# A minibinder on the surface of TsaE

The binder covers a largely nonpolar patch of β-sheet, bordered by loops and a leucine-rich helix, on the tRNA threonylcarbamoyladenosine biosynthesis protein TsaE from Cytomitobacter. It has 64 residues and meets this surface with four strands. Every structure and outcome here is a computational prediction, not an assay result.

Target sequence: MLFYIDQVKQLAKRVSEIVKHGDVITLDGELGAGKSTFSKFLIEALGFDYIGSPTFSKIITYESPKHCLWHCDLYQMGDQSNQKHTVINSKQNTFNQLNEYIYDSESGILIVEWACKYPNLKLLEDIIEIKIEHYSENQRKISITKHGRFNYITI

Starting binder: SITNSRTRARLVARYRVGGREVRVLQVSRDWEEDGRPRRLAMDFIFQRDDQGELRLVEAITTEN

Modelled complex:
């Protein structure tokens, strides 16, 4: 579907109205496609001052009294060596090989760029997938795929 | 057969390794299948580099 930049802002505002703590928004598209523009509109609509893009592979944290939000980029050079899959049939914990943890469970909203690099992420539910493609100077082609609880929400 | 499904993004760990900050961001789905608890989790591990940026160094998928 084709969107003018003002309509991209309205879409981001709508997404900001439906997301809750713990929710995941994935944001995919080529470099220069408009991911930063959408991210900026969404983060601002959630009440934060946009800091910038998390490229490459960075995580940017936003905190307020009401929200914790992470904006991260999962793109890695050489990424085939960094993903592991572990099946646990007993209480063996993969964290046992890391040094002592300070366990800190803080729920928040996650905006993830380049989620396609980690296909296991698709096994999770309650995700909004947003794909942005450059179309023209003032228009973007945006596709939205809803999962889980979001299937019952109009965007 | 699947009930009580819940997906969550959480910061689950903050610690240091060799003086470098590490943060673990987890996305998990918990559900109940035939009365039995089930879990799928992806842990994204970020470590502070020499430039002062927290960068992704590892991703681990764990399922029960």
């Amino acid at each position: 579907m084709l969107f003018y930049i003002d309509q991209v802002k309205q879409l981001a505002k709508r997404v900001s109205e439906i997301v809750k703590h713990g929710d995941v928004i994935t944001l995919d598209g080529e470099l220069g496609a408009g991911k930063s523009t959408f991210s900026k509109f969404l983060i601002e609509a959630l009440g934060f001052d946009y800091i910038g893009s998390p490229t490459f592979s960075k995580i940017i944290t936003y905190e307020s009294p009401k929200h914790c939000l992470w904006h991260c980029d999962l793109y890695q050079m050489g990424d085939q060596s960094n993903q592991k899959h572990t099946v646990i049939n007993s209480k063996q914990n993969t964290f046992n090989q890391l040094n002592e943890y300070i366990y800190d469970s803080e729920s928040g909203i996650l905006i993830v760029e380049w989620a396609c690099k980690y296909p296991n992420l698709k096994l999770l539910e309650d995700i909004i997938e947003i794909k942005i493609e450059h179309y023209s100077e003032n228009q973007r082609k945006i596709s939205i795929t809803k999962h889980g609880r979001f299937n019952y929400i109009t965007i | 057969s699947i009930t009580n499904s819940r997906t969550r993004a959480r910061l689950v760990a903050r610690y240091r390794v060799g003086g470098r900050e590490v943060r673990v961001l987890q996305v998990s789905r918990d559900w109940e299948e035939d009365g039995r608890p089930r879990r799928l989790a992806m842990d994204f591990i970020f470590q502070r580099d020499d430039q002062g940026e927290l960068r992704l160094v590892e991703a681990i998928t764990t399922e029960n």

Each round changes the template, the best binder so far, and is judged against it.

## The rim of the patch

Binder T7, on strand 1, touches target L124, E125 and D126 and hydrogen-bonds to the E125 backbone. What does T7I do?

Prediction: The modelled interface deteriorates sharply, and the binder can no longer be placed reliably. Isoleucine keeps threonine's branching but lacks its hydroxyl, which probably anchors this end of the strand.

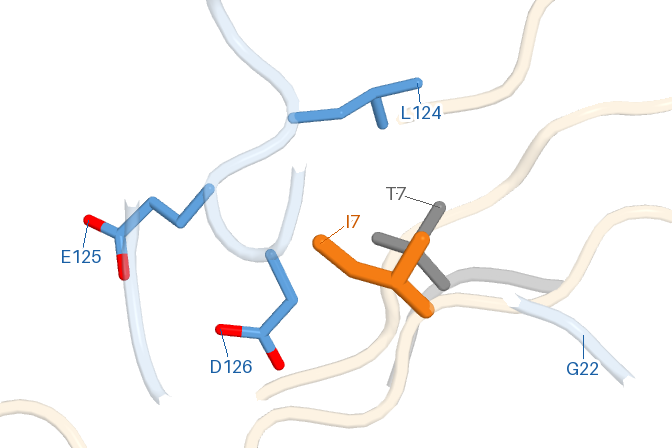
T7I beside target G22, L124, E125 and D126, with the old side chain gray, the new one orange and target residues blue. Each close-up shows one of several predicted models, with close polar atoms joined by dashes; only those that persist from model to model count as bonds in the text.

On strand 4, binder A59 rests against target Y118. How does A59L fare?

Prediction: The modelled interaction gets stronger, and L59 enters the template. It keeps target Y118, reaches M77 and forms backbone hydrogen bonds with N82 and K84. These gains seem to outweigh packing lost by binder F44, F46 and L56.

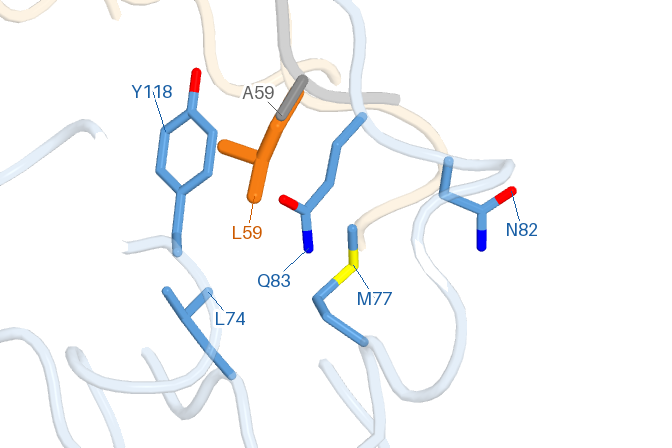
A59L with target L74, M77, N82, Q83 and Y118.

Binder L40, on strand 3, leans on target L123. What follows from L40E?

Prediction: The change is predicted to be highly damaging. Glutamate only grazes target L123 and L124, and binder R29 and T61 lose hydrogen bonds. A charge is probably a poor partner for these leucines.

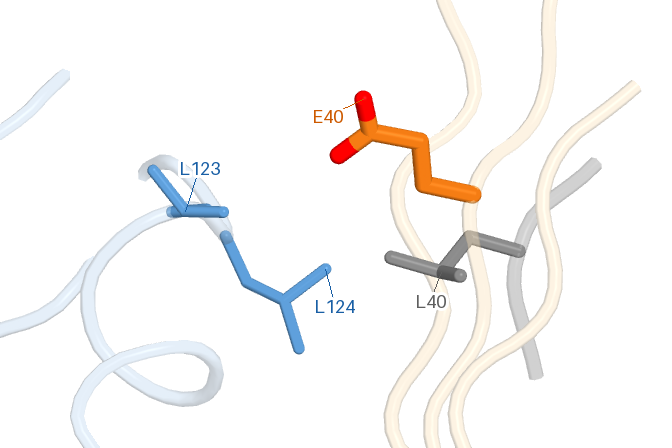
L40E with target L123 and L124.

Binder L59 now touches target M77 and Y118. What about a larger side chain, L59W?

Prediction: The modelled interaction gets weaker. Tryptophan keeps target Y118 but trades M77 for Q83 and K84, and the backbone bond to N82 disappears. The site appears to suit a medium-sized side chain best.

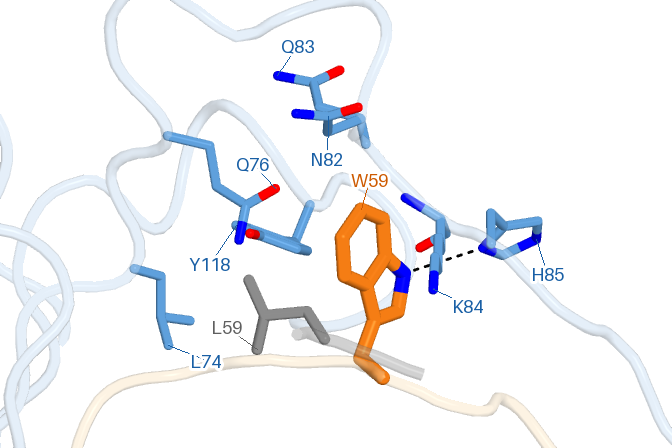
L59W among target L74, N82, Q83, K84 and Y118.

The backbone of binder A9, on strand 1, hydrogen-bonds to target G22 and G108. What happens when A9G removes its methyl group?

Prediction: This is predicted to be strongly deleterious. The bond to target G108 survives, but that to G22 does not. Glycine's flexibility may loosen the strand.

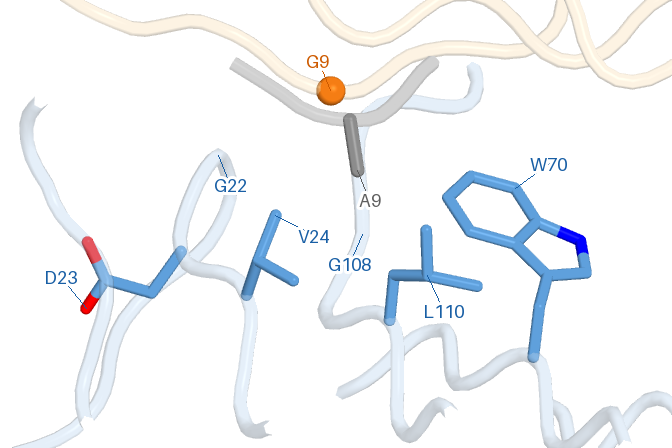
A9G near target G22, V24, W70, G108 and L110.

Binder E63, on strand 4, hydrogen-bonds to target H85 and, backbone to backbone, to T86 and I88. Does reversing its charge with E63K matter?

Prediction: The change is predicted to be neutral, and the template keeps E63. Lysine gives up those bonds and merely brushes target L123, suggesting that this tip contributes little.

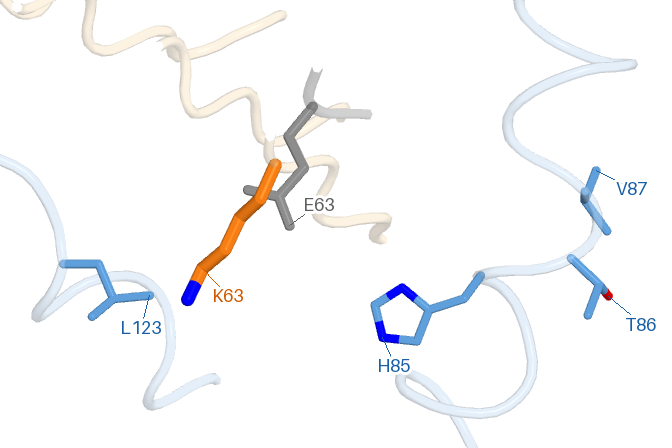
E63K with target H85, T86, V87 and L123.

## The central sheet and its edge

Binder V27, on strand 2, touches target V24 and L124. On strand 4, binder E53 meets target K58, and binder L54 lies against target I59. What comes of combining V27P, E53D and L54Q?

Prediction: The modelled interface improves, and all three join the template. P27 contacts target L110 and L124, D53 forms a salt bridge with target K58, and Q54 retains packing and backbone pairing with target I59. Binder F44 also gains target C72 and L121. Both charge pairing and repacking may help, but the credit cannot be divided.

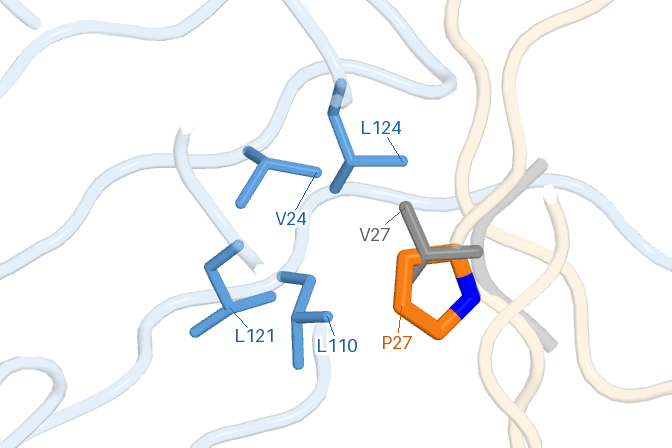
V27P with target V24, L110, L121 and L124.

Also on strand 2, binder L25 sits on target W70 and L110. What should we expect of L25N?

Prediction: It is predicted to be severely damaging, and no dependable bound arrangement emerges. Asparagine is close to leucine in size, but burying its amide against nonpolar groups is probably costly.

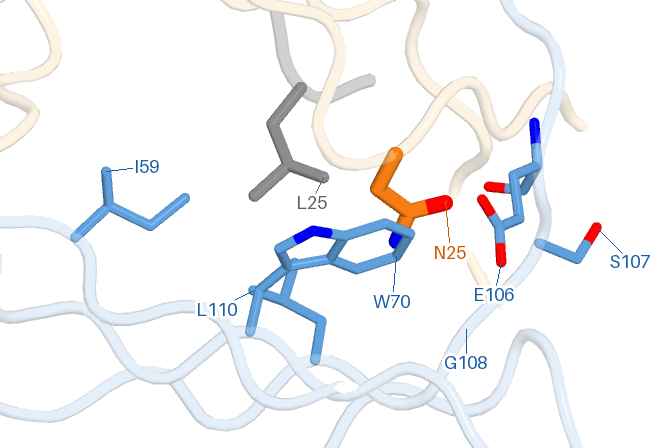
L25N laid onto the earlier design's pose, near target I59, W70 and L110.

Binder Q54 touches target I59 and pairs with its backbone. Where does Q54K lead?

Prediction: Lysine is predicted to be tolerated, without gain, so Q54 stays. The packing against target I59 goes while the backbone bond holds, suggesting that the main chain matters most here.

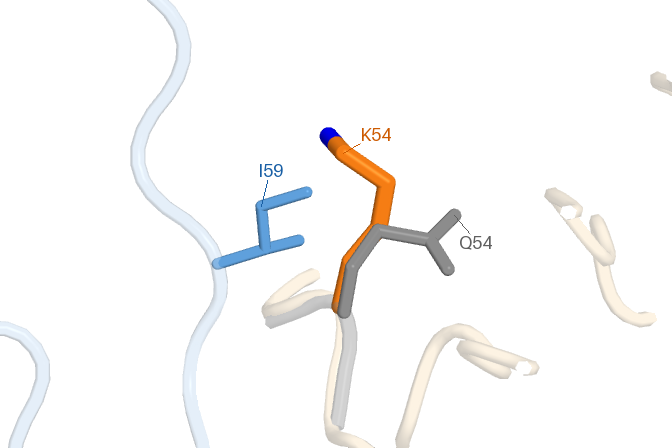
Q54K beside target I59.

Farther along strand 4, binder E58 makes a salt bridge with target K84. How about E58P?

Prediction: The modelled interaction gets much weaker. Proline finds no lasting contact, the binder shifts, and strand 1 loses contacts with target Y101, D104 and E106. Besides removing the charge, proline lacks a backbone NH and may distort strand 4.

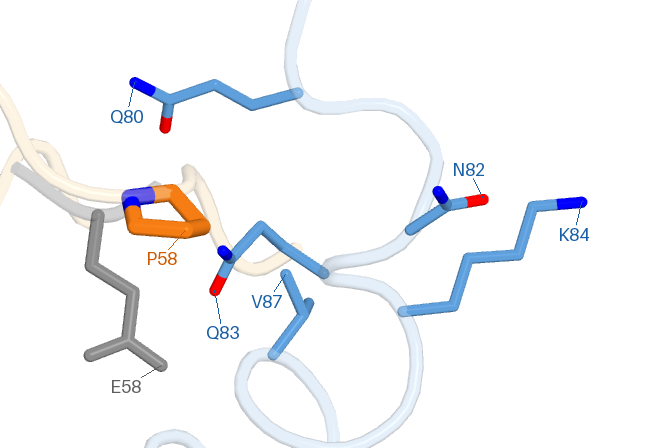
E58P with target Q80, N82, Q83, K84 and V87.

## The helix and the flanking loops

Binder M42, on strand 3, nestles among target Y118, N120, L121 and L124. What is the effect of M42I?

Prediction: The change is predicted to be advantageous and is carried forward. Isoleucine has the same partners, while binder F44 exchanges target Y118 for V112 and binder T61 gains hydrogen bonds to target Y118 and N120. Although strand 1 loses some hydrogen bonding, the stiffer, β-branched residue may steady this region.

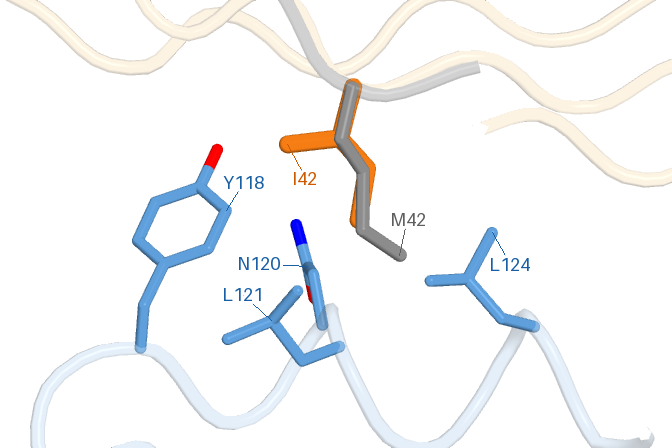
M42I with target Y118, N120, L121 and L124, the old binder laid onto the new pose.

On strand 4, binder R55 touches target K58 and hydrogen-bonds to the backbone of target F56. Does R55Y alter anything?

Prediction: The modelled interaction holds about level, and R55 remains. Tyrosine keeps the K58 contact but loses the bond, perhaps offset by a new one from binder Q54 to target T61.

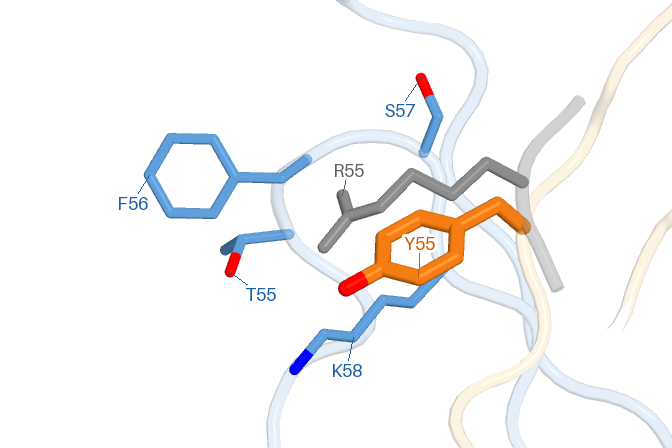
R55Y with target T55, F56, S57 and K58.

Binder P27 touches target L110 and L124, binder I42 meets the helix and target Y118, and binder Q54 pairs with target I59. What do P27I, I42V and Q54V do together?

Prediction: The modelled interface deteriorates. I27 adds target V24 and V54 keeps target I59, but V42 loses target N120 and L124, and binder T7 also lets go of L124. Valine may be too short at position 42, though no change is isolated.

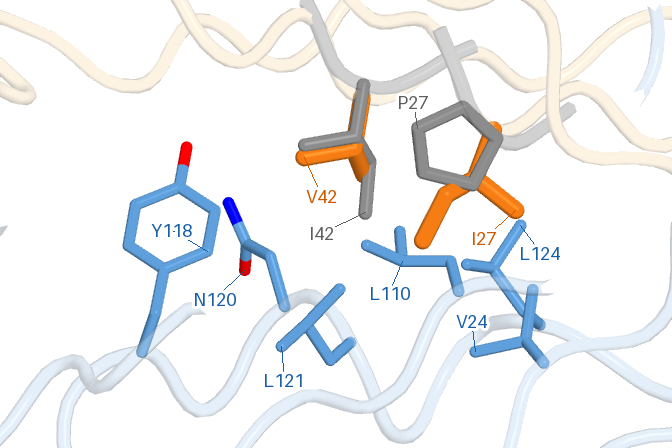
I42V and P27I with target V24, L110, Y118, N120, L121 and L124.

In the present template, binder T7 touches target L124 and D126 and hydrogen-bonds to the L124 backbone. How does an aromatic ring fare, in T7F?

Prediction: The change is predicted to be highly deleterious. Phenylalanine lies against target S107 instead, and strand 1 loses contacts with target G22 and W70. Extra bulk and the missing hydroxyl probably displace the strand.

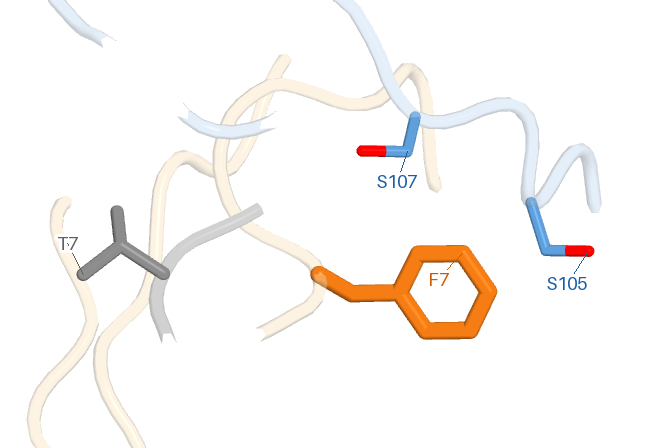
T7F with target S105 and S107, the old binder laid onto the new pose.

Binder L56, on strand 4, contacts target S57 and pairs with its backbone. What does L56Q bring?

Prediction: The modelled interface deteriorates greatly, leaving the binder's position uncertain. Glutamine could make the same backbone bond, so the contacts do not readily explain this; leucine's nonpolar character may be needed.

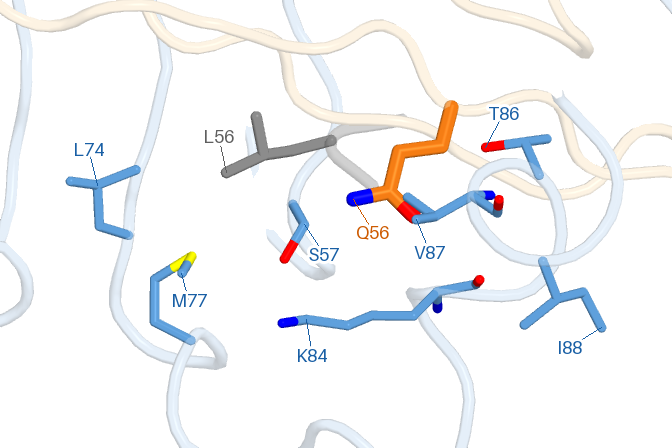
L56Q laid onto the earlier design's pose, near target S57, L74, M77 and V87.

Binder T7 holds target L124 and D126, while binder R14, on the same strand, skims target E100. On strand 4, binder T61 hydrogen-bonds to target Y118 and N120. What results from T7M, R14V and T61N together?

Prediction: The modelled interaction gets far weaker. M7 touches target V24, L124 and D126 without a hydrogen bond, V14 meets target I102, and N61 scarcely reaches its former partners. Binder L11 also loses target W70 and E106. Removing either threonine could contribute, but the effects cannot be separated.

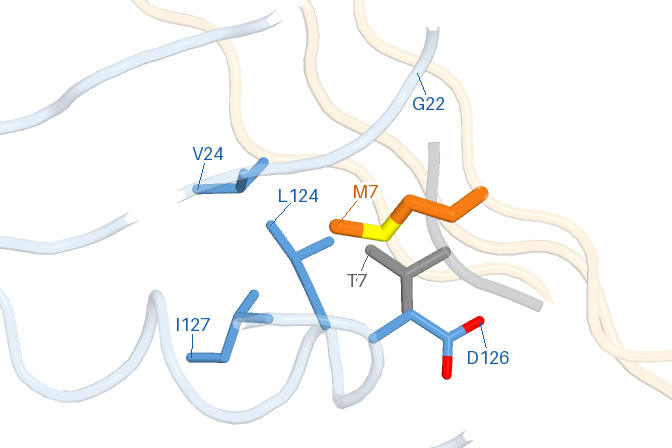
T7M with target G22, V24, L124, D126 and I127.

## The whole interface

The best design carries V27P, M42I, E53D, L54Q and A59L. Its interface is confidently modelled, and its predicted interaction is much stronger than the starting binder's.

Final binder: SITNSRTRARLVARYRVGGREVRVLQPSRDWEEDGRPRRLAIDFIFQRDDQGDQRLVELITTEN

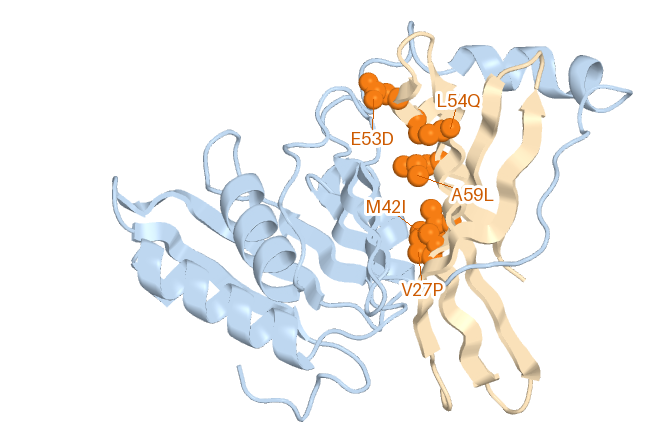
The final complex, with the target pale blue, the binder pale orange and side chains that differ from the start as orange spheres.

What, then, does TsaE want? The predictions favor a nonpolar center: binder L25 on target W70 and L110, binder L40 and I42 against the helix, and a medium-sized leucine at binder position 59 beside target M77 and Y118. Binder F44 and F46 extend this surface, though neither is varied here.

At the edges, they favor a small hydroxyl-bearing residue at binder position 7, alanine over glycine at 9, leucine over glutamine at 56, and intact backbone pairing along strands 1 and 4. Binder P27, D53 and Q54 are supported as a group, while positions 54, 55 and 63 allow some variety. The predictions argue against polar groups at binder positions 25 and 40, larger nonpolar residues at 7, proline at 58 and tryptophan at 59.